# Shaping a nanobody against a viral tail protein

The target was a tail protein from a viral metagenome, possibly just one domain of it: MATYQIGETVICSITVKDSDGALQNAATSMNVAISRYFPAASIIVAGTTAMTGGGSAGAYSYDFASAGNIAGKYRITYTAVDGTRTTIQDDEFELD

The binder was a nanobody, which started from this sequence: QVQLAESGGGLVQPGGSLRLSCSASGGDFRILDMGWYRQAPGKQRELVASISDFRSGSTNYADSVKGRFTISRDNVEKRVYLEMNNLKPEDTAVYYCNALDLIGEYWGQGTQVTVSS

Computed backbone of the complex, before any changes:
């Protein structure tokens, strides 16, 4: 779990791959959510937030400006939709 | 929309045990991050324990309950549990179930836990 100081930009990035492991863009949508689960639960970035495609197939990012948030433990949730398939993946970070 | 209902609170002697249960209905239980919070009279609500969604299952505990309390989830029955052992008078509070999905924050009504000799 990575630790950042409050005020840093947390770069949330992910690559999307097909069933063979080749990089492939999400055909329908690629969204990110960020929530704090410790010390108290809060939605920080709503899961309807679209990620930016990095120009390369399958590469997506979202810059999270952490200023104004409290110290704690945070979860990033990535949601890729490709036609009828939905893939959900998590990451975590800590703010100090 | 997710609806949460707590049960299992009550009166117990110091050193005793209780198991709290939280049922979730509506929404997709698998993607919920869930937790237990408590609020004693005159104090702010504080996290007791949290458990991440089905993918990770990661748990966190407040320092004051580590080693005594265990959070768990049952994805089939759509329930989260808090197993409380070696209870102390300072654990007396209303305990609230909490859930986050990707866009919403949900709370139960609370269940009273009283630890008294």

The site lay across target strands bearing Ala33, Ser35, Tyr37, Phe38, Ser42, Ile43, Val45, Arg75, Thr77, Thr79, Asp90 and Glu92, together with loop residues Pro39 to Ala41 and Ala46 to Thr48. Numbering runs sequentially along each chain, with no antibody scheme.

Nothing was measured in a lab: the structures and the outcomes were all computed. Each candidate was built on, and compared with, the best design so far, which we will call the parent sequence. The first parent had no reliable placement on the target.

## 1. D33N, L100F and G104A

With D33N, L100F and G104A, the binder was expected to bind less tightly. These replacements removed a negative charge from CDR1 and added bulk at two places in CDR3. Neither parent nor candidate docked convincingly, so contacts could not explain the drop.

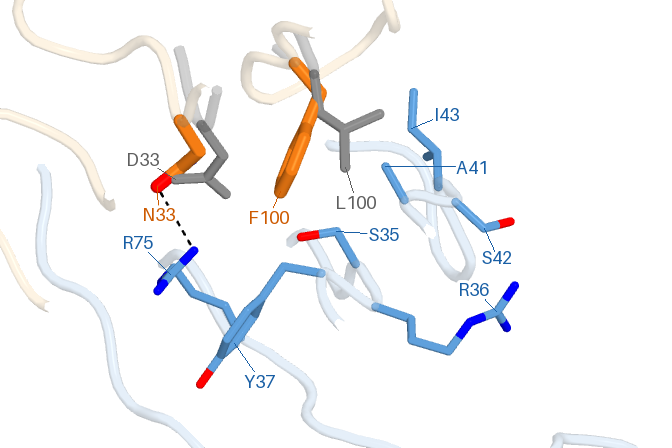
L100F and D33N near target Tyr37, Ile43 and Arg75, with old side chains in gray, new ones in orange and target residues in blue. Only one of the repeated predictions is pictured each time, with dashes for its possible hydrogen bonds; the text follows the consensus of the predictions, so the two can differ.

## 2. I103V

I103V in the binder was expected to leave affinity about the same. Trimming one methyl group from this CDR3 side chain left the placement uncertain, and we kept the parent sequence.

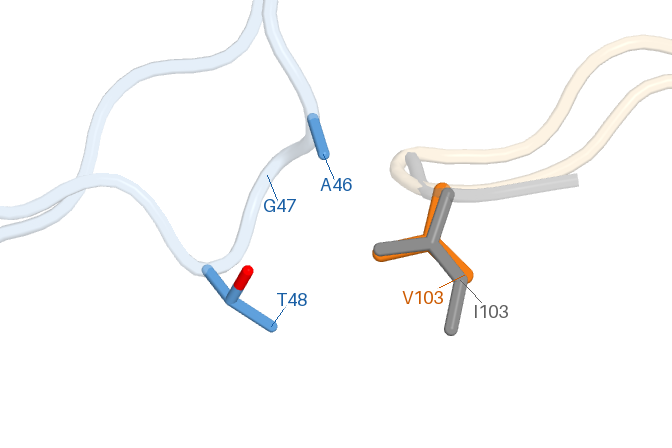
I103V beside target Ala46, Gly47 and Thr48.

## 3. D33V and L102A

Due to D33V and L102A, the predicted interaction was undermined. CDR1 traded an acid for a small hydrophobic group, and CDR3 lost most of a leucine. Without a dependable model of either complex, the cause stayed open.

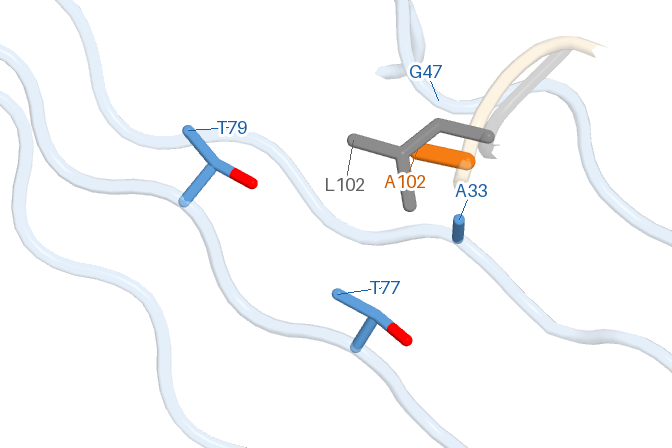
L102A with target Ala33, Gly47, Thr77 and Thr79.

## 4. D53S, L102A and G104A

With D53S, L102A and G104A, binding was expected to weaken. This time the charge came out of CDR2, while two CDR3 positions became alanine. There were still no trustworthy contacts to interpret.

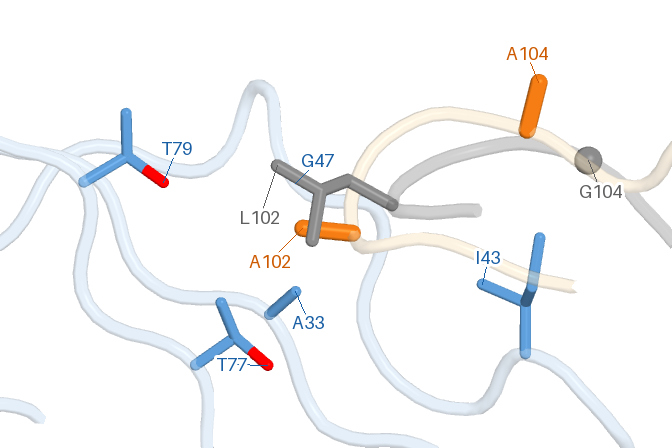
L102A and G104A near target Ala33, Ile43, Gly47 and Thr77.

## 5. L100K

L100K in the binder was expected to lower affinity. As a lone replacement, it suggested that this CDR3 position preferred a hydrophobic side chain to a charged one, though neither version settled on the target.

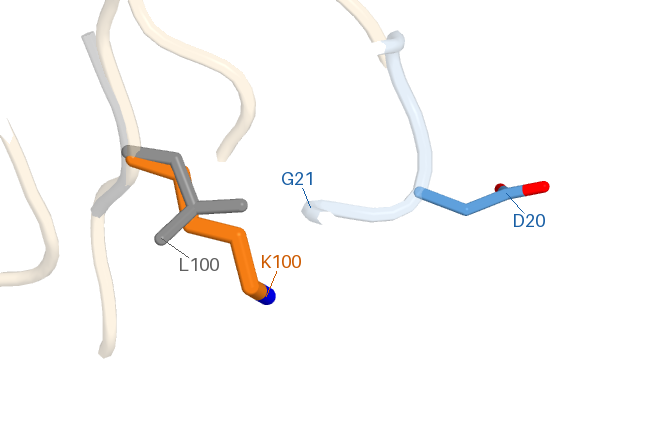
L100K near target Asp20 and Gly21, with the old binder laid onto the new pose.

## 6. L32N

Due to L32N, the predicted interaction was greatly reinforced, and this candidate became the parent sequence. For the first time, the nanobody took up a well-defined position. Yet its new Asn32, in CDR1, only grazed target Arg75, too little to explain such a gain. The small polar residue may have let the loop adopt a more suitable shape.

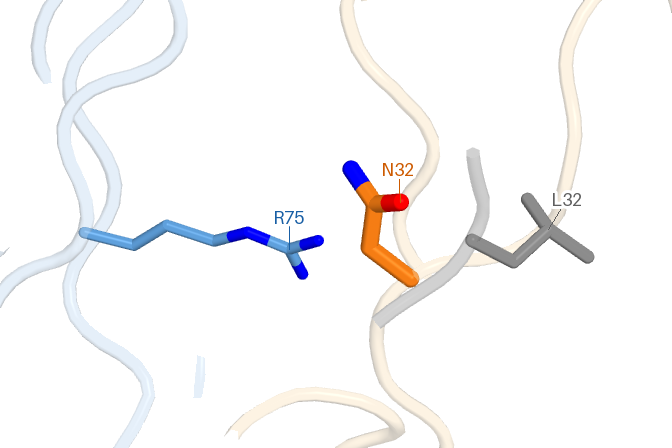
L32N beside target Arg75.

## 7. F54M and R55K

With F54M and R55K, the binder was expected to bind more tightly, and we carried both forward. In CDR2, Phe54 had rested against target Tyr37, Arg75, Asp90 and Glu92; methionine kept all but Asp90. Binder Arg55 had formed a salt bridge with target Glu92, whereas lysine found no lasting partner.

So why the gain? Elsewhere, binder Asp33 acquired a salt bridge with target Arg75. That pairing may have outweighed the losses, though we cannot credit either replacement alone.

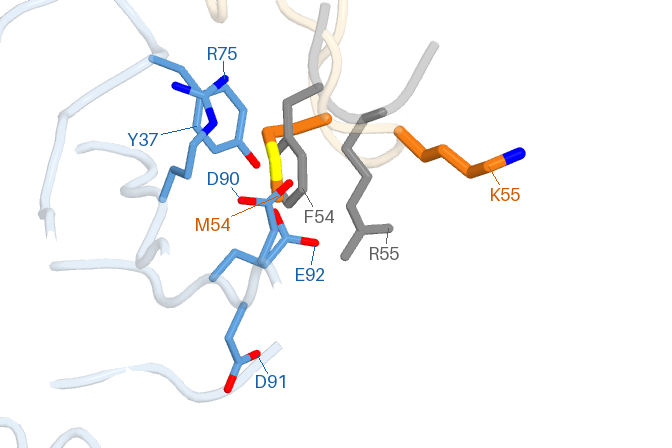
F54M and R55K with target Tyr37, Arg75, Asp90 and Glu92.

## 8. M54E, L100V and I103V

M54E, L100V and I103V in the binder were expected to raise affinity, and all three entered the parent sequence. Glu54 gave up the methionine's contacts. In CDR3, the smaller valines kept the same partners: target Ala41, Ser42 and Ile43 for position 100, and target Gly47 for position 103.

Around them, the interface shifted. Binder Asp33 and Ser56 came to lie against target Tyr37, and Ser56 hydrogen-bonded to target Arg75. Binder Asn32 left that arginine. So did binder Arg30, ending a like-charge encounter but also losing its salt bridge with target Asp90. The benefit plausibly came from this reseating.

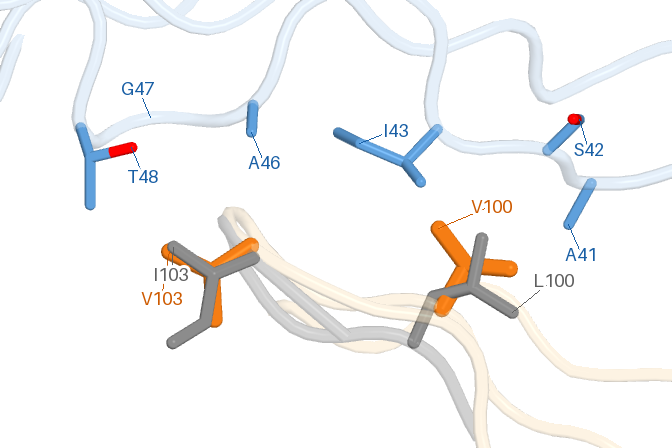
L100V and I103V against target Ala41 to Ile43 and Ala46 to Thr48.

## 9. S52L

Due to S52L, the modelled interaction was severely undermined. Leucine at this CDR2 position still touched target Tyr37, as serine had. But binder Asp33 lost that ring, and binder Ser50 lost its hydrogen bond to the backbone of target Pro39.

In the framework, binder Leu47 moved from target Ala40 to Phe38, and the binder's own Tyr37 met target Ala40 and Ala41. The larger side chain apparently pushed the nanobody into a poorer fit.

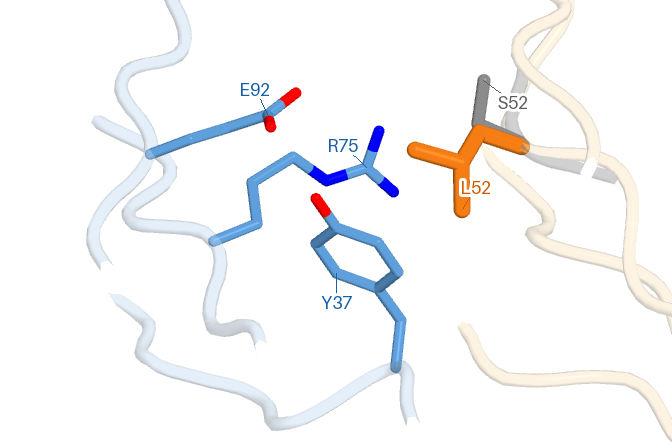
S52L with target Tyr37, Arg75 and Glu92, the old binder laid onto the new pose.

## 10. L102Q and E105Y

With L102Q and E105Y, the binder was expected to bind far less tightly. In the parent's CDR3, Leu102 covered target Ala33 and Thr77 and made a backbone-to-backbone hydrogen bond with target Gly47. Binder Glu105 leaned on target Ile43 and hydrogen-bonded to its backbone and to target Ser42.

The candidate could no longer be placed reliably. A polar group on that small hydrophobic patch, or a ring replacing the hydrogen-bonding acid, could each have been responsible.

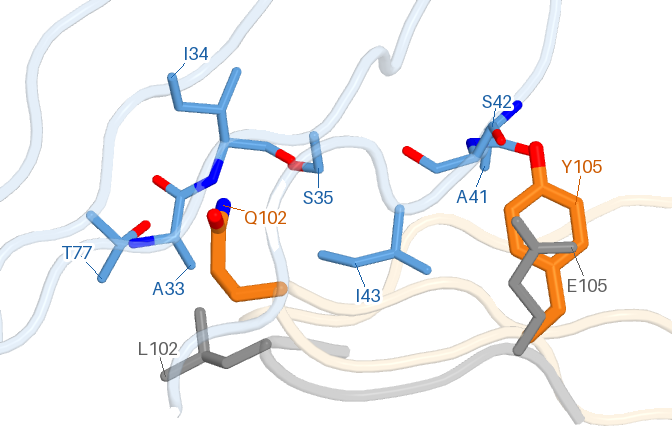
E105Y and L102Q near target Ala33, Ser42, Ile43 and Thr77, with the variant laid onto the earlier pose.

## 11. I31L, S58R and L102W

I31L, S58R and L102W in the binder were expected to lower affinity sharply. Position 31 made no persistent contact either way. In CDR2, Ser58 had touched target Tyr37; arginine instead reached target Phe38 and Lys73, bringing two positive charges together.

Binder Trp102 kept the backbone bond to target Gly47 and the contact with Thr77, but exchanged Ala33 for Ile88. Binder Val103 also left target Gly47, and binder Ser56 lost a hydrogen bond to target Glu92. Repulsion and excess bulk were both plausible causes.

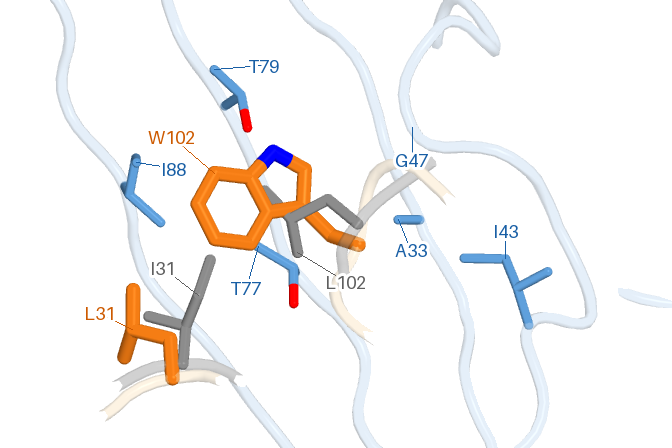
L102W and I31L, with target Ala33, Gly47, Thr77 and Ile88.

## 12. D33K and S50M

Due to D33K and S50M, the predicted interaction was much weaker, with no clear docking position left. Lysine put a positive charge where binder Asp33 had paired with target Arg75. Methionine, in CDR2, removed the hydroxyl of Ser50, the residue that had bonded to the backbone of target Pro39. Either could have been costly.

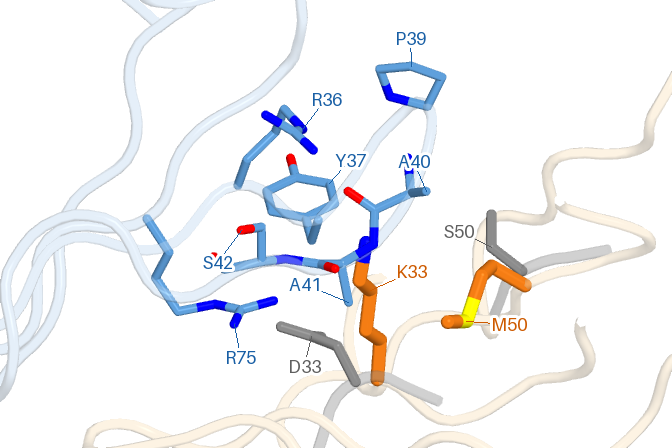
D33K and S50M near target Tyr37, Pro39 and Arg75, with the variant laid onto the earlier pose.

## 13. S52T, S58R and G104L

With S52T, S58R and G104L, binding was expected to weaken greatly. Both binder serines had sat against target Tyr37, while binder Gly104 just brushed target Ile43. All three positions grew, and the complex became uncertain. Crowding was a reasonable guess, but this candidate could not tell us where.

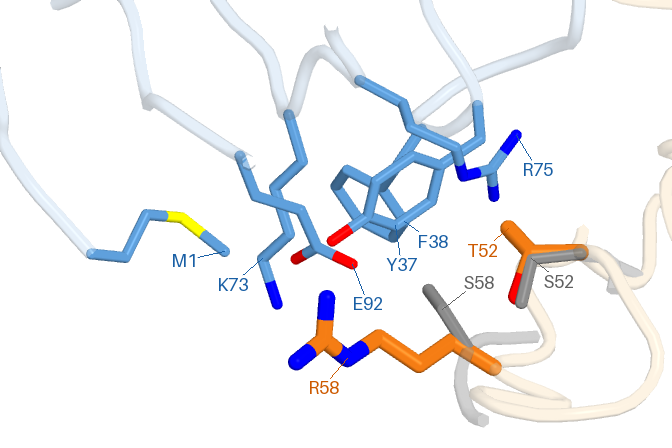
S58R and S52T near target Tyr37, Phe38 and Lys73, with the variant laid onto the earlier pose.

## 14. K55R, V100L and V103I

K55R, V100L and V103I in the binder were expected to cut affinity substantially. All three restored starting residues. In the current parent, Lys55 had a salt bridge with target Asp90; arginine only skimmed target Ile88, Gln89 and Asp90. Binder Leu100 kept target Ala41 and Ile43 but lost Ser42, while binder Ile103 stayed on target Gly47.

As with S52L, binder Asp33 left target Tyr37, binder Ser50 released target Pro39, and binder Leu47 slid from target Ala40 to Phe38. Even conservative replacements, taken together, seemed enough to unseat the nanobody.

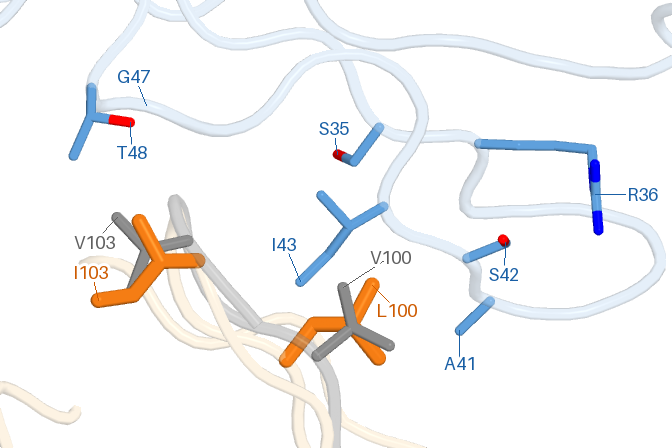
V100L and V103I against target Ala41, Ser42, Ile43 and Gly47.

## 15. G104L

Due to G104L, the modelled interaction was heavily undermined, and the binder lost its defined placement. Glycine had made only glancing contact with target Ile43, so it probably mattered for its small size or its backbone flexibility. This replacement alone could have accounted for candidate 13's drop.

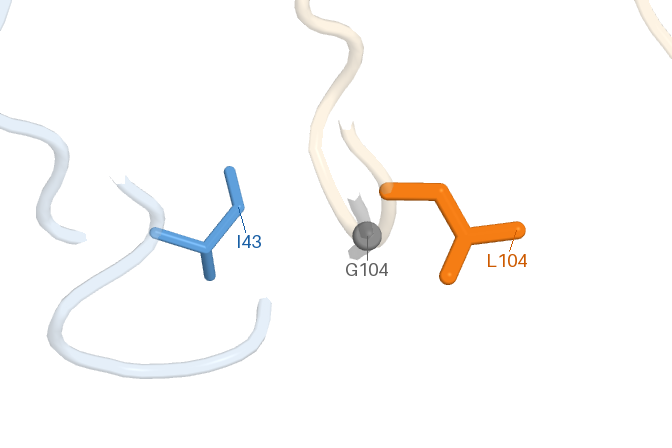
G104L beside target Ile43.

## 16. S50D and L102F

With S50D and L102F, the binder was expected to bind much less tightly, and no convincing complex emerged. Aspartate at binder position 50 would bring a charge to the backbone of target Pro39, where serine could donate a hydrogen bond. Phenylalanine would put a rigid ring where binder Leu102 had fitted over target Ala33 and Thr77. Their effects could not be separated.

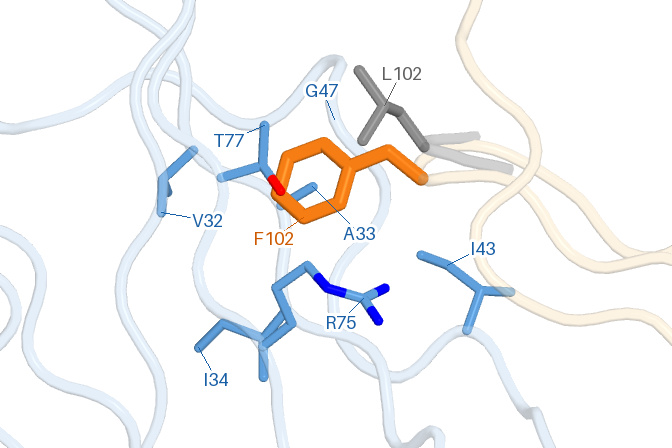
L102F near target Ala33, Gly47 and Thr77, with the variant laid onto the earlier pose.

## 17. D33M

D33M in the binder was expected to lower affinity steeply. Methionine still lay against target Tyr37 and even reached Ala41, but the salt bridge with target Arg75 was gone. Binder Ser56 also lost its hold on target Tyr37, Arg75 and Glu92. The acid thus appeared to support a polar network that added hydrophobic contact could not replace.

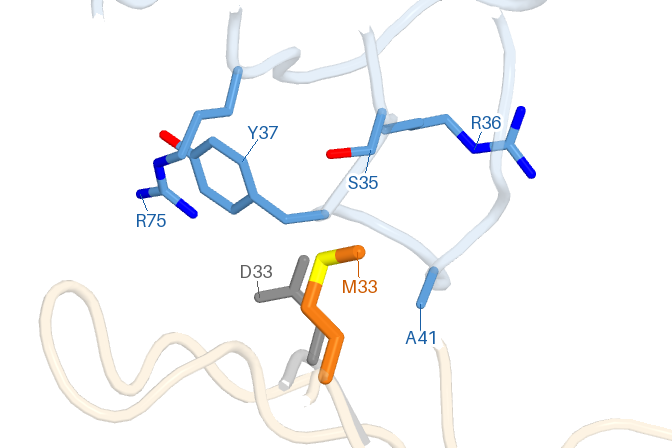
D33M with target Tyr37, Ala41 and Arg75.

## 18. V103H

Due to V103H, the predicted interaction was greatly weakened. Binder Val103 had nestled against target Gly47; with histidine, the docking became unreliable. Since isoleucine had also fitted there, the spot seemed to suit a branched aliphatic side chain better than a polar ring.

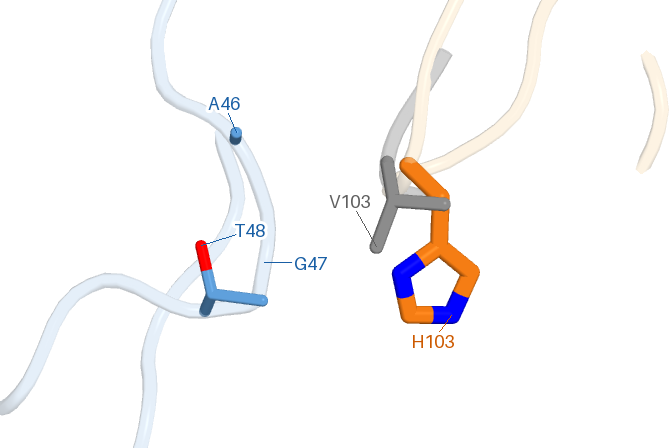
V103H near target Ala46, Gly47 and Thr48, with the variant laid onto the earlier pose.

## What this target wants from a binder

Candidate 8 was the best overall, with a confidently modelled interface and predicted binding far better than at the start. It carried L32N, F54E, R55K, L100V and I103V: QVQLAESGGGLVQPGGSLRLSCSASGGDFRINDMGWYRQAPGKQRELVASISDEKSGSTNYADSVKGRFTISRDNVEKRVYLEMNNLKPEDTAVYYCNAVDLVGEYWGQGTQVTVSS

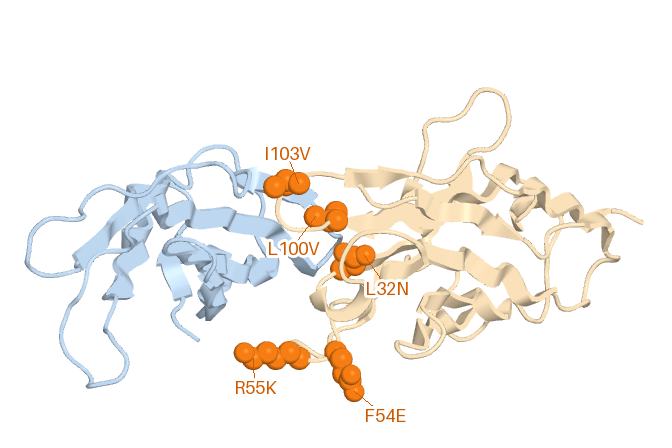
The final complex, with the target in pale blue, the binder in pale orange and the side chains that differ from the start as orange spheres.

The predictions favored a close, polar fit around target Tyr37 and Arg75. Binder Asp33 and Asp53 both paired with the arginine, and binder Lys55 with target Asp90. Small serines at binder positions 52, 56 and 58 lined the tyrosine, with Ser56 also bonding to target Arg75 and Glu92. Binder Ser50 and Asn60 held the backbone of target Pro39, while binder Leu47 rested on target Ala40. Asparagine at binder position 32 brought the one large gain, apparently indirectly.

In CDR3, they favored modest aliphatic side chains: Val100 on target Ala41 to Ile43, Leu102 on target Ala33 and Thr77, and Val103 on target Gly47. Next came a glycine at 104, then Glu105 hydrogen-bonding to target Ser42 and Ile43.

The clearest things to avoid, according to single replacements, were losing the acid at binder position 33, leucine at 52 or 104, lysine at 100 and histidine at 103. Candidates that changed Ser50, Ser58 or Leu102 also fared worse, though always alongside other replacements. Above all, the predictions favored side chains compact enough to keep the charge pairs and backbone hydrogen bonds in place.